The starting design is an antibody Fv that sits against a DUF6894 domain-containing protein from Methylobacterium, using loops from both its heavy and light chains.

Target sequence: MPQRYFFNLVGPASAIEDPTGVEADTPDQAESEARAVITEMRASGDLPDLGAGWQLEIRDGSGRLVRSIPLG

Starting design: VH: EVQLVESGGGLVQPGGSLRLSCAASGYINIFSVMNWVRQAPGKGLEWMGWIKRVGGSTIYADSVKGRFTFSLDTSKSTAYLQMNSLRAEDTAVYYCARIQGAPVMDYWGQGTLVTVSS VL: DIQMTQSPSSLSASVGDRVTITCKASQNIGSYLAWYQQKPGKAPKALIYSASSLQSGVPYRFSGSGSGTDFTLTISSLQPEDFATYYCQQSGSQRYTFGQGTKVEIK

In silico complex, binder last:
């Protein structure tokens, strides 16, 4: 059954939270979607300088950390 | 300061088409979601769907799916609502409303009136 | 879709009254519930997010409670500017829905 996963960008002193999430059947599928988001953010140039110390966290609907993807 | 301004409303005949715009200013992060919400005269709020800034994915309410299309021009910070095959029951004030950070529509435009009448 | 049912549909109250509006979801939405205030001719204004978190700039007389399926908006001491229509809205699924609204009128 699909679950809802939230992609939050977390840095050393701040965070940008995903208010809607995505539906995915597995944590691996959620990670695949998250990596596509990272690729788009880099290509569009909309990302602030989010290199050192930033990561994309994937959390489930209860707030539990499922995956973490370093951006640097 | 965040501000949303809708435009493009007016009088249109049944079966016609209309495109609404929602120009956003102020800080809009990459996880911003633009919602479209309408309110028929004297009635409550009806959520019509949303579009995500990142990836451009959309969800539509069943009442508008297939007739309405959301799009974004991120270079202009503007969301669009294309309405086709308009019906009298589409007469409403149309709002755009932002979700960013918390799961709540924190900023709304002033609304633009669409009247579908012969 | 998740149905949101507000009670009451309307109420009359006096300045200073404690006002309670309830919202019931047709299925468990956790705490993914927001409350909005709307005055005639104006766009809605966010009051509460995540069931109980007060939006910035909203007076402390507004509070929200509940989780799962049953939610309450409380105005502890009604003020003249609080006469409005109030809506709940769920984001427990990606397809959002509003309650039908509760009109709060001056007695």
């Amino acid at each position: 059954m699909p679950q809802r996963y939230f992609f939050n960008l977390v840095g050393p002193a701040s965070a940008i939270e995903d208010p809607t999430g995505v539906e995915a059947d597995t944590p691996d599928q959620a990670e695949s979607e998250a990596r596509a988001v990272i690729t788009e953010m880099r290509a569009s140039g909309d990302l602030p300088d989010l290199g050192a110390g930033w990561q994309l966290e994937i959390r489930d609907g209860s707030g539990r950390l499922v995956r973490s993807i370093p951006l640097g | 300061e965040v501000q949303l301004v809708e435009s493009g409303g007016g009088l249109v005949q049944p079966g016609g088409s209309l495109r609404l715009s929602c120009a956003a200013s102020g800080y809009i992060n990459i996880f911003s979601v633009m919602n479209w919400v309408r309110q028929a005269p004297g009635k409550g709020l009806e959520w019509m769907g949303w579009i995500k800034r990142v990836g451009g994915s959309t969800i539509y309410a069943d009442s508008v799916k297939g007739r309405f299309t959301f799009s974004l021009d991120t270079s202009k910070s503007t969301a669009y609502l294309q309405m086709n095959s308009l019906r009298a029951e589409d007469t409403a004030v149309y709002y755009c409303a932002r979700i960013q950070g918390a799961p709540v529509m924190d900023y709304w435009g002033q609304g633009t009136l669409v009247t579908v009448s012969s | 879709d998740i149905q949101m049912t507000q009670s009451p549909s309307s109420l009359s109250a006096s300045v200073g009254d404690r006002v309670t509006i309830t919202c019931k979801a047709s299925q468990n939405i956790g705490s993914y519930l927001a409350w909005y205030q709307q005055k005639p001719g104006k766009a809605p204004k966010a009051l509460i997010y995540s069931a109980s978190s007060l939006q910035s700039g909203v007076p402390y007389r507004f509070s929200g409670s509940g989780s799962g399926t049953d939610f309450t908006l409380t105005i502890s001491s009604l003020q003249p500017e609080d006469f409005a229509t109030y809506y709940c809205q769920q984001s427990g699924s990606q397809r959002y829905t509003f309650g039908q609204g509760t009109k709060v009128e001056i007695k």

Binder residues carry H: or L: and are numbered sequentially along each chain; unprefixed residues are the target's. H:I30 and H:F31 lie against a largely hydrophobic patch that includes F7, L9, I16 and M41. CDR-H2 reaches the helix bearing V37 and E40, and CDR-L3 makes backbone hydrogen bonds to R4.

All structures and binding changes here are computed, not measured. Each design is compared with the parent, the best design so far.

## Two basic residues in CDR-H2

Imagine the parent with H:K52->Q/H:R53->F. How would its affinity compare? It is predicted to be much lower.

In the parent, H:K52 hydrogen-bonds to the G21 backbone and H:R53 forms a salt bridge with D46. The variant has no reliable pose, but removing two positive charges beside an acidic surface is a plausible cause.

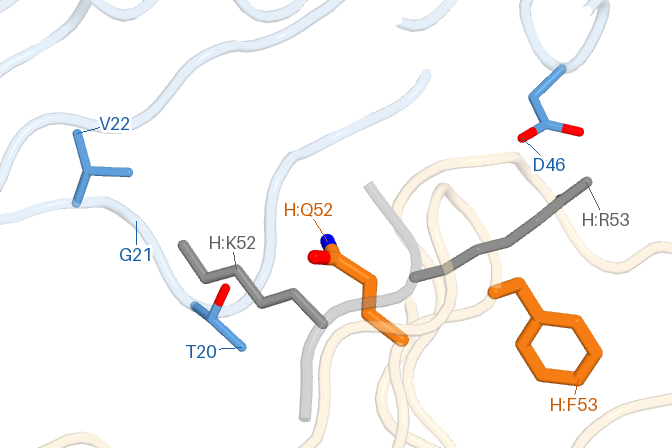
H:K52->Q/H:R53->F near T20, G21, V22 and D46, with old side chains in gray, new ones in orange and target residues in blue. The close-ups each come from a single predicted structure, whose polar contacts are dashed; a bond that most other predictions lack is treated as absent in the text.

## Light-chain tyrosines

True or false: L:Y32->R/L:Y96->F weakens binding. True, according to the prediction.

L:R32 touches F6 as the tyrosine did, and position L:96 stays at the fringe, near T20. H:K52 even gains a salt bridge with D18. The contacts don't explain the loss, though an aromatic ring may suit F6 better than a charged side chain.

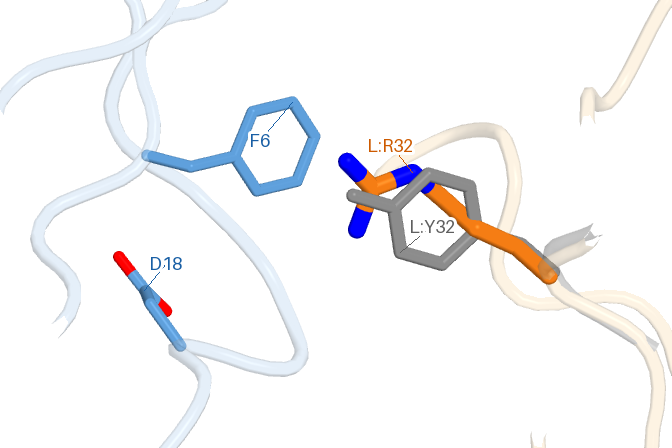
L:Y32->R with F6 and D18, the old binder laid onto the new pose.

## CDR-H2 and CDR-L3 together

How does binding shift, if at all, with H:K52->R/L:S93->Y/L:R95->S? It is predicted to shift upward, and this design becomes the parent.

H:R52 trades the lysine's hydrogen bond to G21 for a salt bridge with D18 and a hydrogen bond to T20. Arginine's broad guanidinium group is well suited to engaging both. L:Y93 gives up a backbone hydrogen bond to R4 but rests against M1 and P2, while L:95 makes no lasting contact before or after. Either new set of contacts could account for the gain.

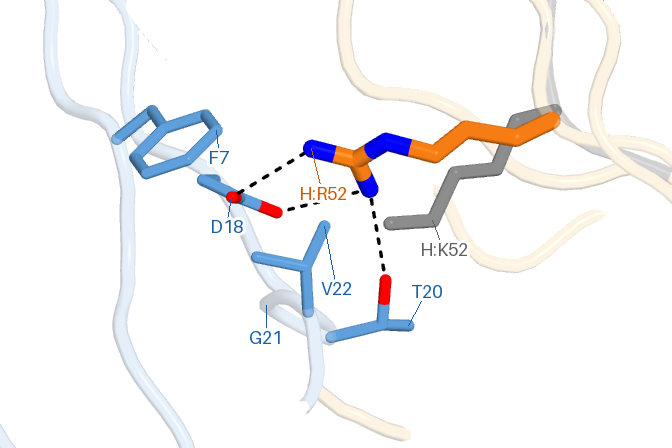
H:K52->R with F7, D18, T20, G21 and V22.

## Leucine, glutamate and arginine

With H:F31->L/H:V54->E/L:Y93->R, is binding tightened or loosened? Greatly loosened, by the look of the model.

H:F31 spans F7, L9, I16 and D18, whereas the smaller leucine reaches only L9 and D18. H:E54 keeps V37 but loses M41, and brings a negative charge to an already acidic helix. L:R93 lets go of M1 and P2. Packing thins at all three sites, so the cost may be shared.

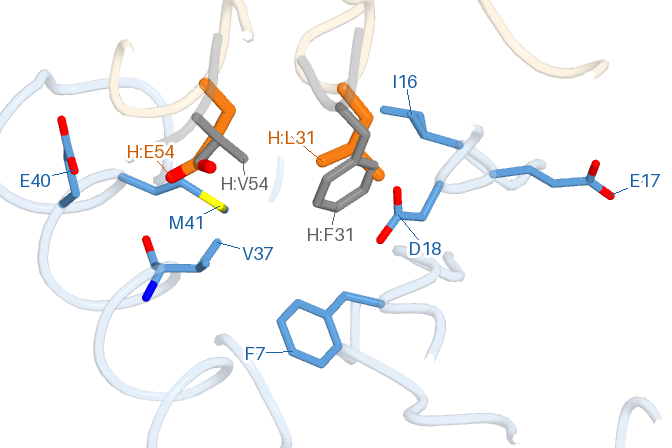
H:F31->L/H:V54->E with F7, I16, E17, D18, V37, E40 and M41.

## Positions H:33 and H:55

Would H:V33->T/H:G55->R be expected to raise or lower binding? Raise it, most likely, and both mutations carry forward.

H:G55 only grazes E40. Arginine there lies along A36, V37 and E40, hydrogen-bonds to E40 through its backbone, and forms a salt bridge with E33. Its long stem and charged tip match a helix face that is both hydrophobic and acidic. H:T33 contacts T20 as the valine did, and H:R52 loses its hydrogen bond to T20. The new arginine is the likelier source of the gain, though it isn't tested alone.

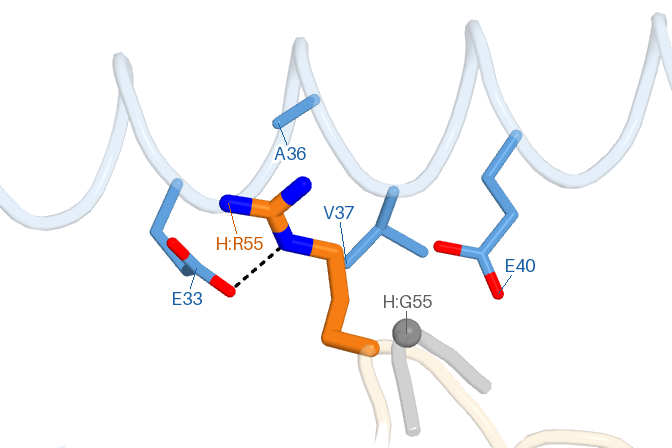
H:G55->R with E33, A36, V37 and E40.

## Tryptophans and a glutamine

What consequence does H:R52->W/H:A102->W/L:S91->Q have for binding? Modelled binding becomes far weaker.

No dependable pose emerges. Tryptophan cannot reproduce the salt bridge from H:R52 to D18. The other mutations enlarge small residues close to the target: H:A102 brushes P19, and the L:S91 backbone bonds to R4. Crowding may add to the lost charge pair.

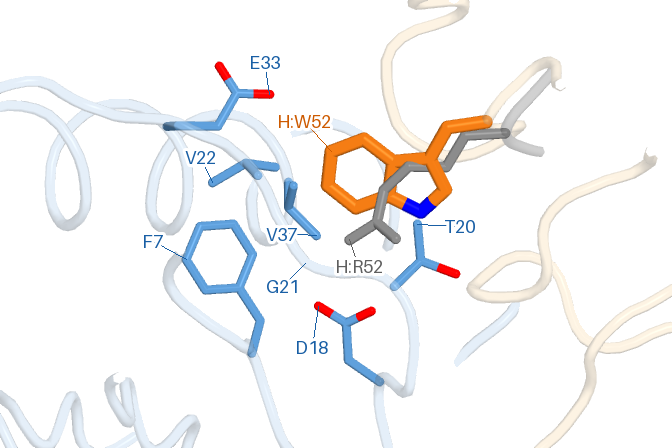
H:R52->W laid onto the parent's pose, with F7, D18, T20, G21, V22, E33 and V37.

## CDR-H3 and CDR-L1

Suppose the only changes are H:P103->K/L:Y32->S. How would affinity compare? The prediction is a large drop.

In the parent, H:P103 nestles against P19, while L:Y32 meets F6 and hydrogen-bonds to the G61 backbone. Serine is probably too short for either job, and replacing proline may loosen CDR-H3. The variant's placement is too uncertain to check these ideas.

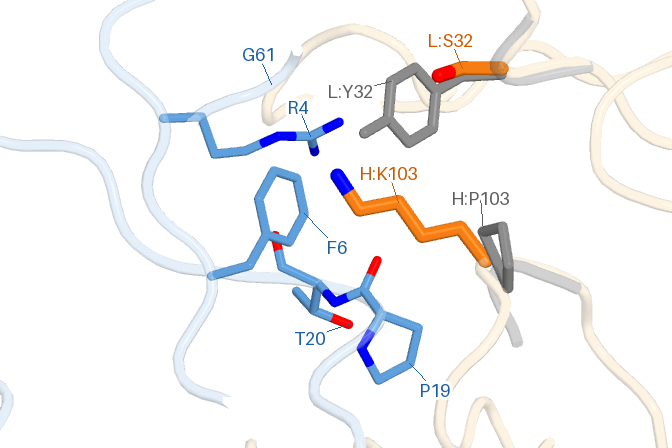
L:Y32->S/H:P103->K laid onto the parent's pose, with R4, F6, P19, T20 and G61.

## Around the interface rim

True or false: H:N29->W/L:Y93->Q/L:Q94->H makes a weaker binder. True, in the model.

H:W29 touches I16 just as asparagine did, and L:93 only skims R4 in either form. L:H94 keeps the glutamine's contacts with R4 and G21, drops E23, and picks up V22 and the T20 backbone. Elsewhere, H:P103 loses P19 and L:Y32 loses F6, which may outweigh the additions.

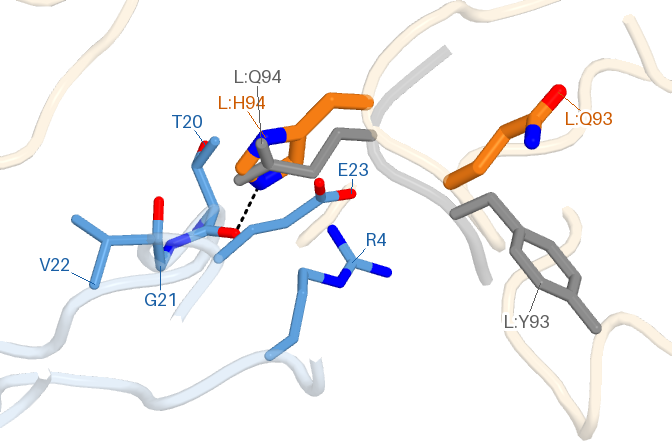
L:Q94->H/L:Y93->Q with R4, T20, G21, V22 and E23.

## A mutation in each heavy-chain loop

Which way does binding move with H:F31->R/H:R52->Y/H:Q100->M? Sharply downward, the computation suggests.

The variant cannot be placed with confidence. It puts a charge where H:F31 covers hydrophobic residues and removes the charge that pairs with D18, and either could be costly. H:Q100 has only a glancing contact with P19 to lose.

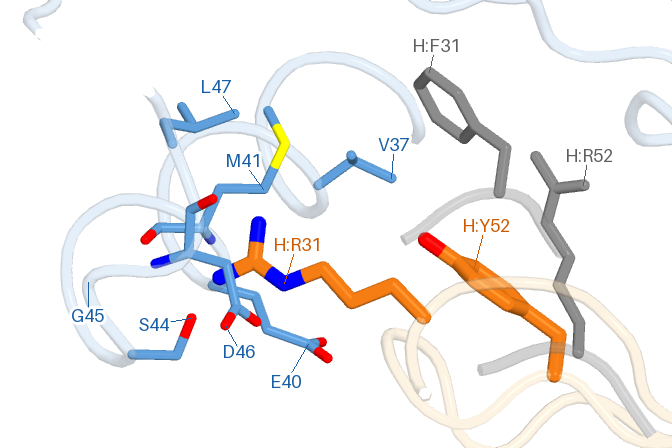
H:F31->R/H:R52->Y laid onto the parent's pose, with V37, E40, M41, S44, G45, D46 and L47.

## Serine and aspartate

Does H:V54->S/L:Y96->D tighten or loosen binding? It is predicted to loosen it.

H:S54 still touches V37, but offers less nonpolar surface than valine. L:D96 loses the tyrosine's faint contact with T20. The light chain also slips more widely, with L:Y32 leaving F6, and L:S91 and L:Q94 leaving R4. L:Y96 may help support these loops despite hardly touching the target.

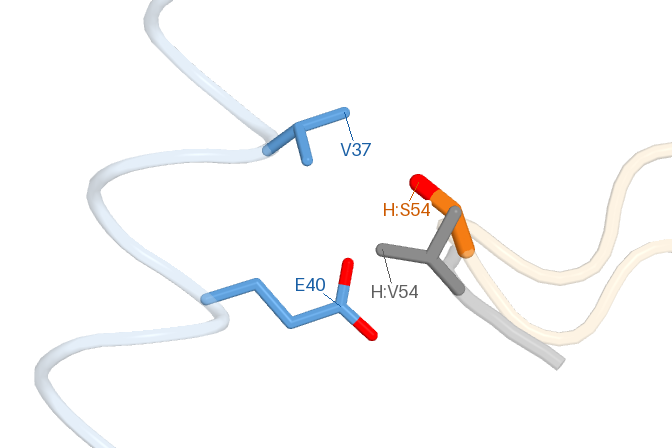
H:V54->S with V37 and E40.

## Histidine and tyrosine

Relative to the parent, should H:F31->H/H:R52->Y raise or lower binding? Lower it a great deal, the model says.

H:H31 adds a hydrogen bond to the F7 backbone and a contact with E17, but loses L9. H:Y52 leans on T20 and bonds to the G21 backbone, in place of the D18 salt bridge. CDR-H2 also loses some of its hold on A36, V37 and E40. The new hydrogen bonds seem a poor trade for hydrophobic packing and a charge pair.

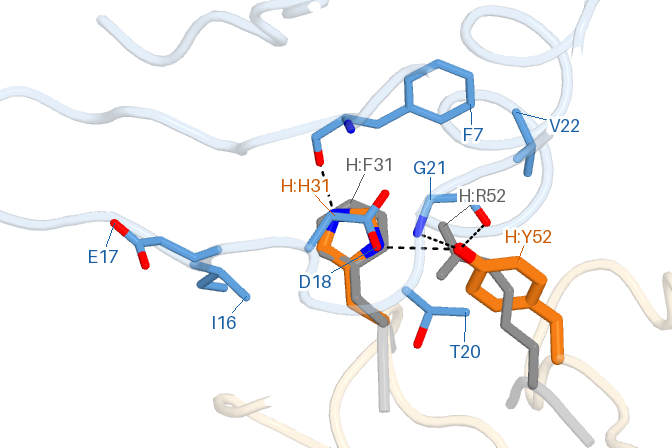
H:F31->H/H:R52->Y with F7, I16, E17, D18, T20, G21 and V22.

## Positions H:30 and H:55

What does H:I30->P/H:R55->Y do to binding? It becomes much weaker in the prediction.

H:I30 reaches L9, M41 and D46, but proline keeps only M41. H:Y55 retains A36 and the backbone hydrogen bond to E40, while losing the E33 salt bridge and the packing against V37 and E40. A rigid, neutral ring seems unable to follow the helix as arginine does, though the proline may share the blame.

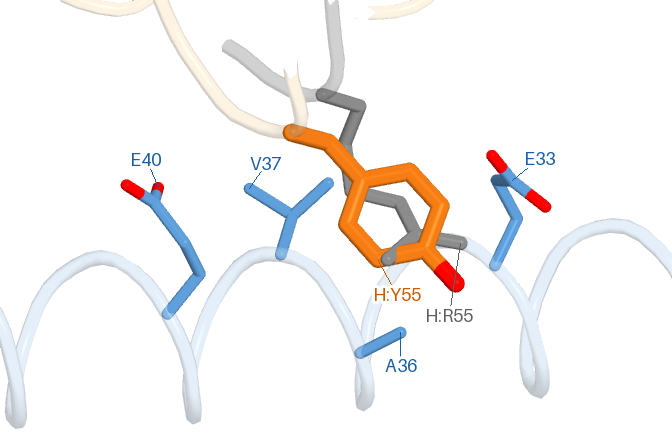
H:R55->Y with E33, A36, V37 and E40.

## Two leucines and a tyrosine

Picture the parent with H:N29->L/H:R52->Y/H:A102->L. Where would its affinity stand? Far below the parent's, by prediction.

The leucines add bulk beside I16 and P19, but without a trustworthy pose their effect is unclear. Like the other H:Y52 designs, this one lacks the charge that pairs with D18, which makes that loss a reasonable suspect.

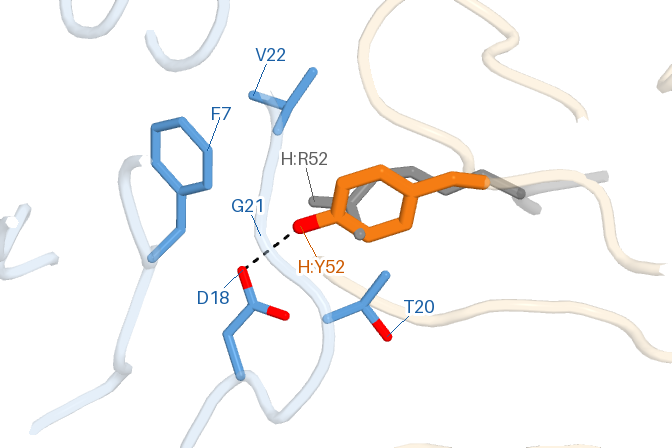
H:R52->Y with F7, D18, T20, G21 and V22.

## Smaller side chains

True or false: H:T33->S/H:R52->G weakens binding. True, and the predicted loss is large.

Serine removes a methyl group from the residue touching T20, and glycine removes the whole side chain that reaches D18. The model finds no convincing pose. Since both tiny and bulky replacements of H:R52 appear in much poorer designs, size alone is unlikely to be the explanation.

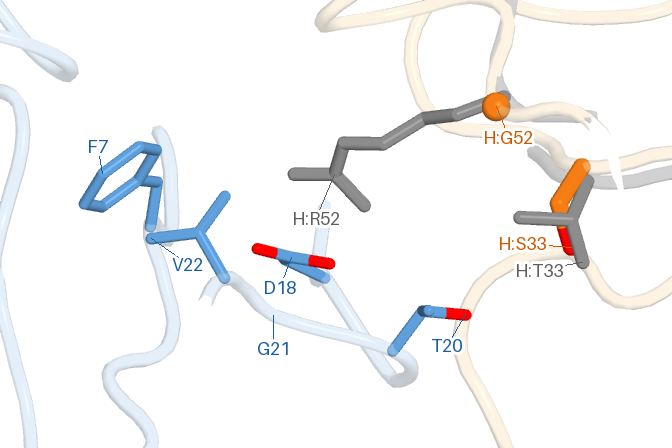
H:R52->G/H:T33->S laid onto the parent's pose, with F7, D18, T20, G21 and V22.

## Position 28 in both chains

How does binding shift with H:I28->T/L:N28->E? Upward, as modelled, so both mutations are kept.

Neither original residue contacts the target steadily. H:T28 still doesn't, and L:E28 only brushes M1. Nearby, H:N29 swaps I16 for a hydrogen bond to the E17 backbone, L:Y32 gains M1, and the L:G92 backbone bonds to R4. However, H:P103 loses P19 and L:Q94 loses R4. The effect may be indirect, and the contacts don't clearly explain it.

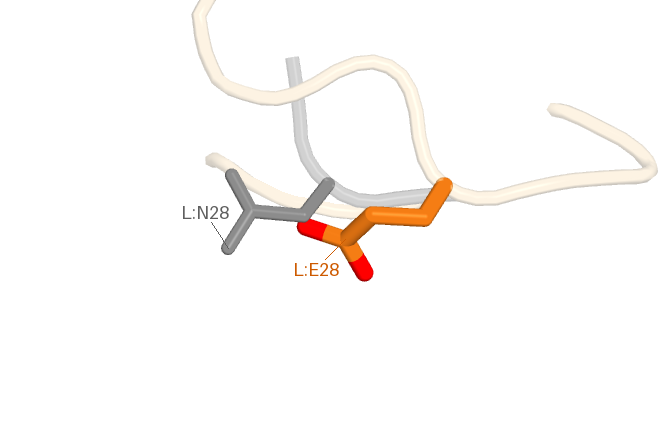
L:N28->E, with no target residue close enough to be drawn.

## What the target wants

The best design overall carries H:I28->T/H:V33->T/H:K52->R/H:G55->R/L:N28->E/L:S93->Y/L:R95->S. It is predicted to bind far better than the start, with a confidently modelled interface.

Final design: VH: EVQLVESGGGLVQPGGSLRLSCAASGYTNIFSTMNWVRQAPGKGLEWMGWIRRVRGSTIYADSVKGRFTFSLDTSKSTAYLQMNSLRAEDTAVYYCARIQGAPVMDYWGQGTLVTVSS VL: DIQMTQSPSSLSASVGDRVTITCKASQEIGSYLAWYQQKPGKAPKALIYSASSLQSGVPYRFSGSGSGTDFTLTISSLQPEDFATYYCQQSGYQSYTFGQGTKVEIK

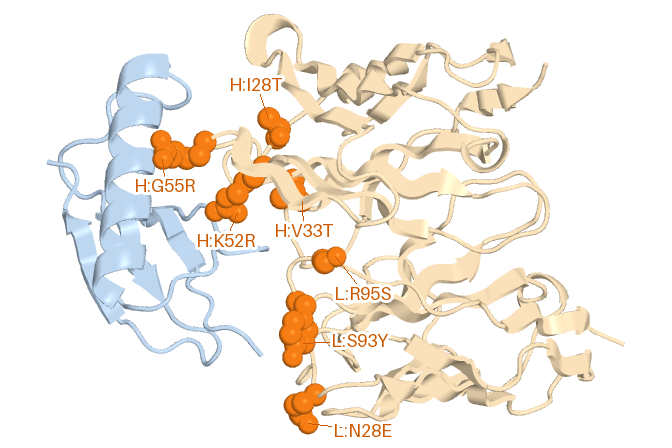
The whole final complex, with the target in pale blue, the binder in pale orange and side chains that differ from the start as orange spheres.

Every design changes several residues, so preferences at single positions are inferences. The predictions favor a hydrophobic center, with phenylalanine at H:31 over F7, L9 and I16, isoleucine at H:30 against L9 and M41, and valine at H:54 against V37. Beside these, they favor arginine at H:52 to pair with D18, and at H:55 to lie along the helix and reach E33. H:T33 and H:I99 cover T20 and P19.

On the light chain, they favor tyrosines at L:32 and L:93 against the N-terminal stretch from M1 to F6, with the CDR-L3 backbone bonded to R4. L:Y96 seems worth keeping too.

They argue against neutralizing either arginine, making the hydrophobic center smaller or more polar, and replacing the light-chain tyrosines. Bulkier residues at H:102 and lysine at H:103, both beside P19, also appear only in designs predicted to bind much more weakly.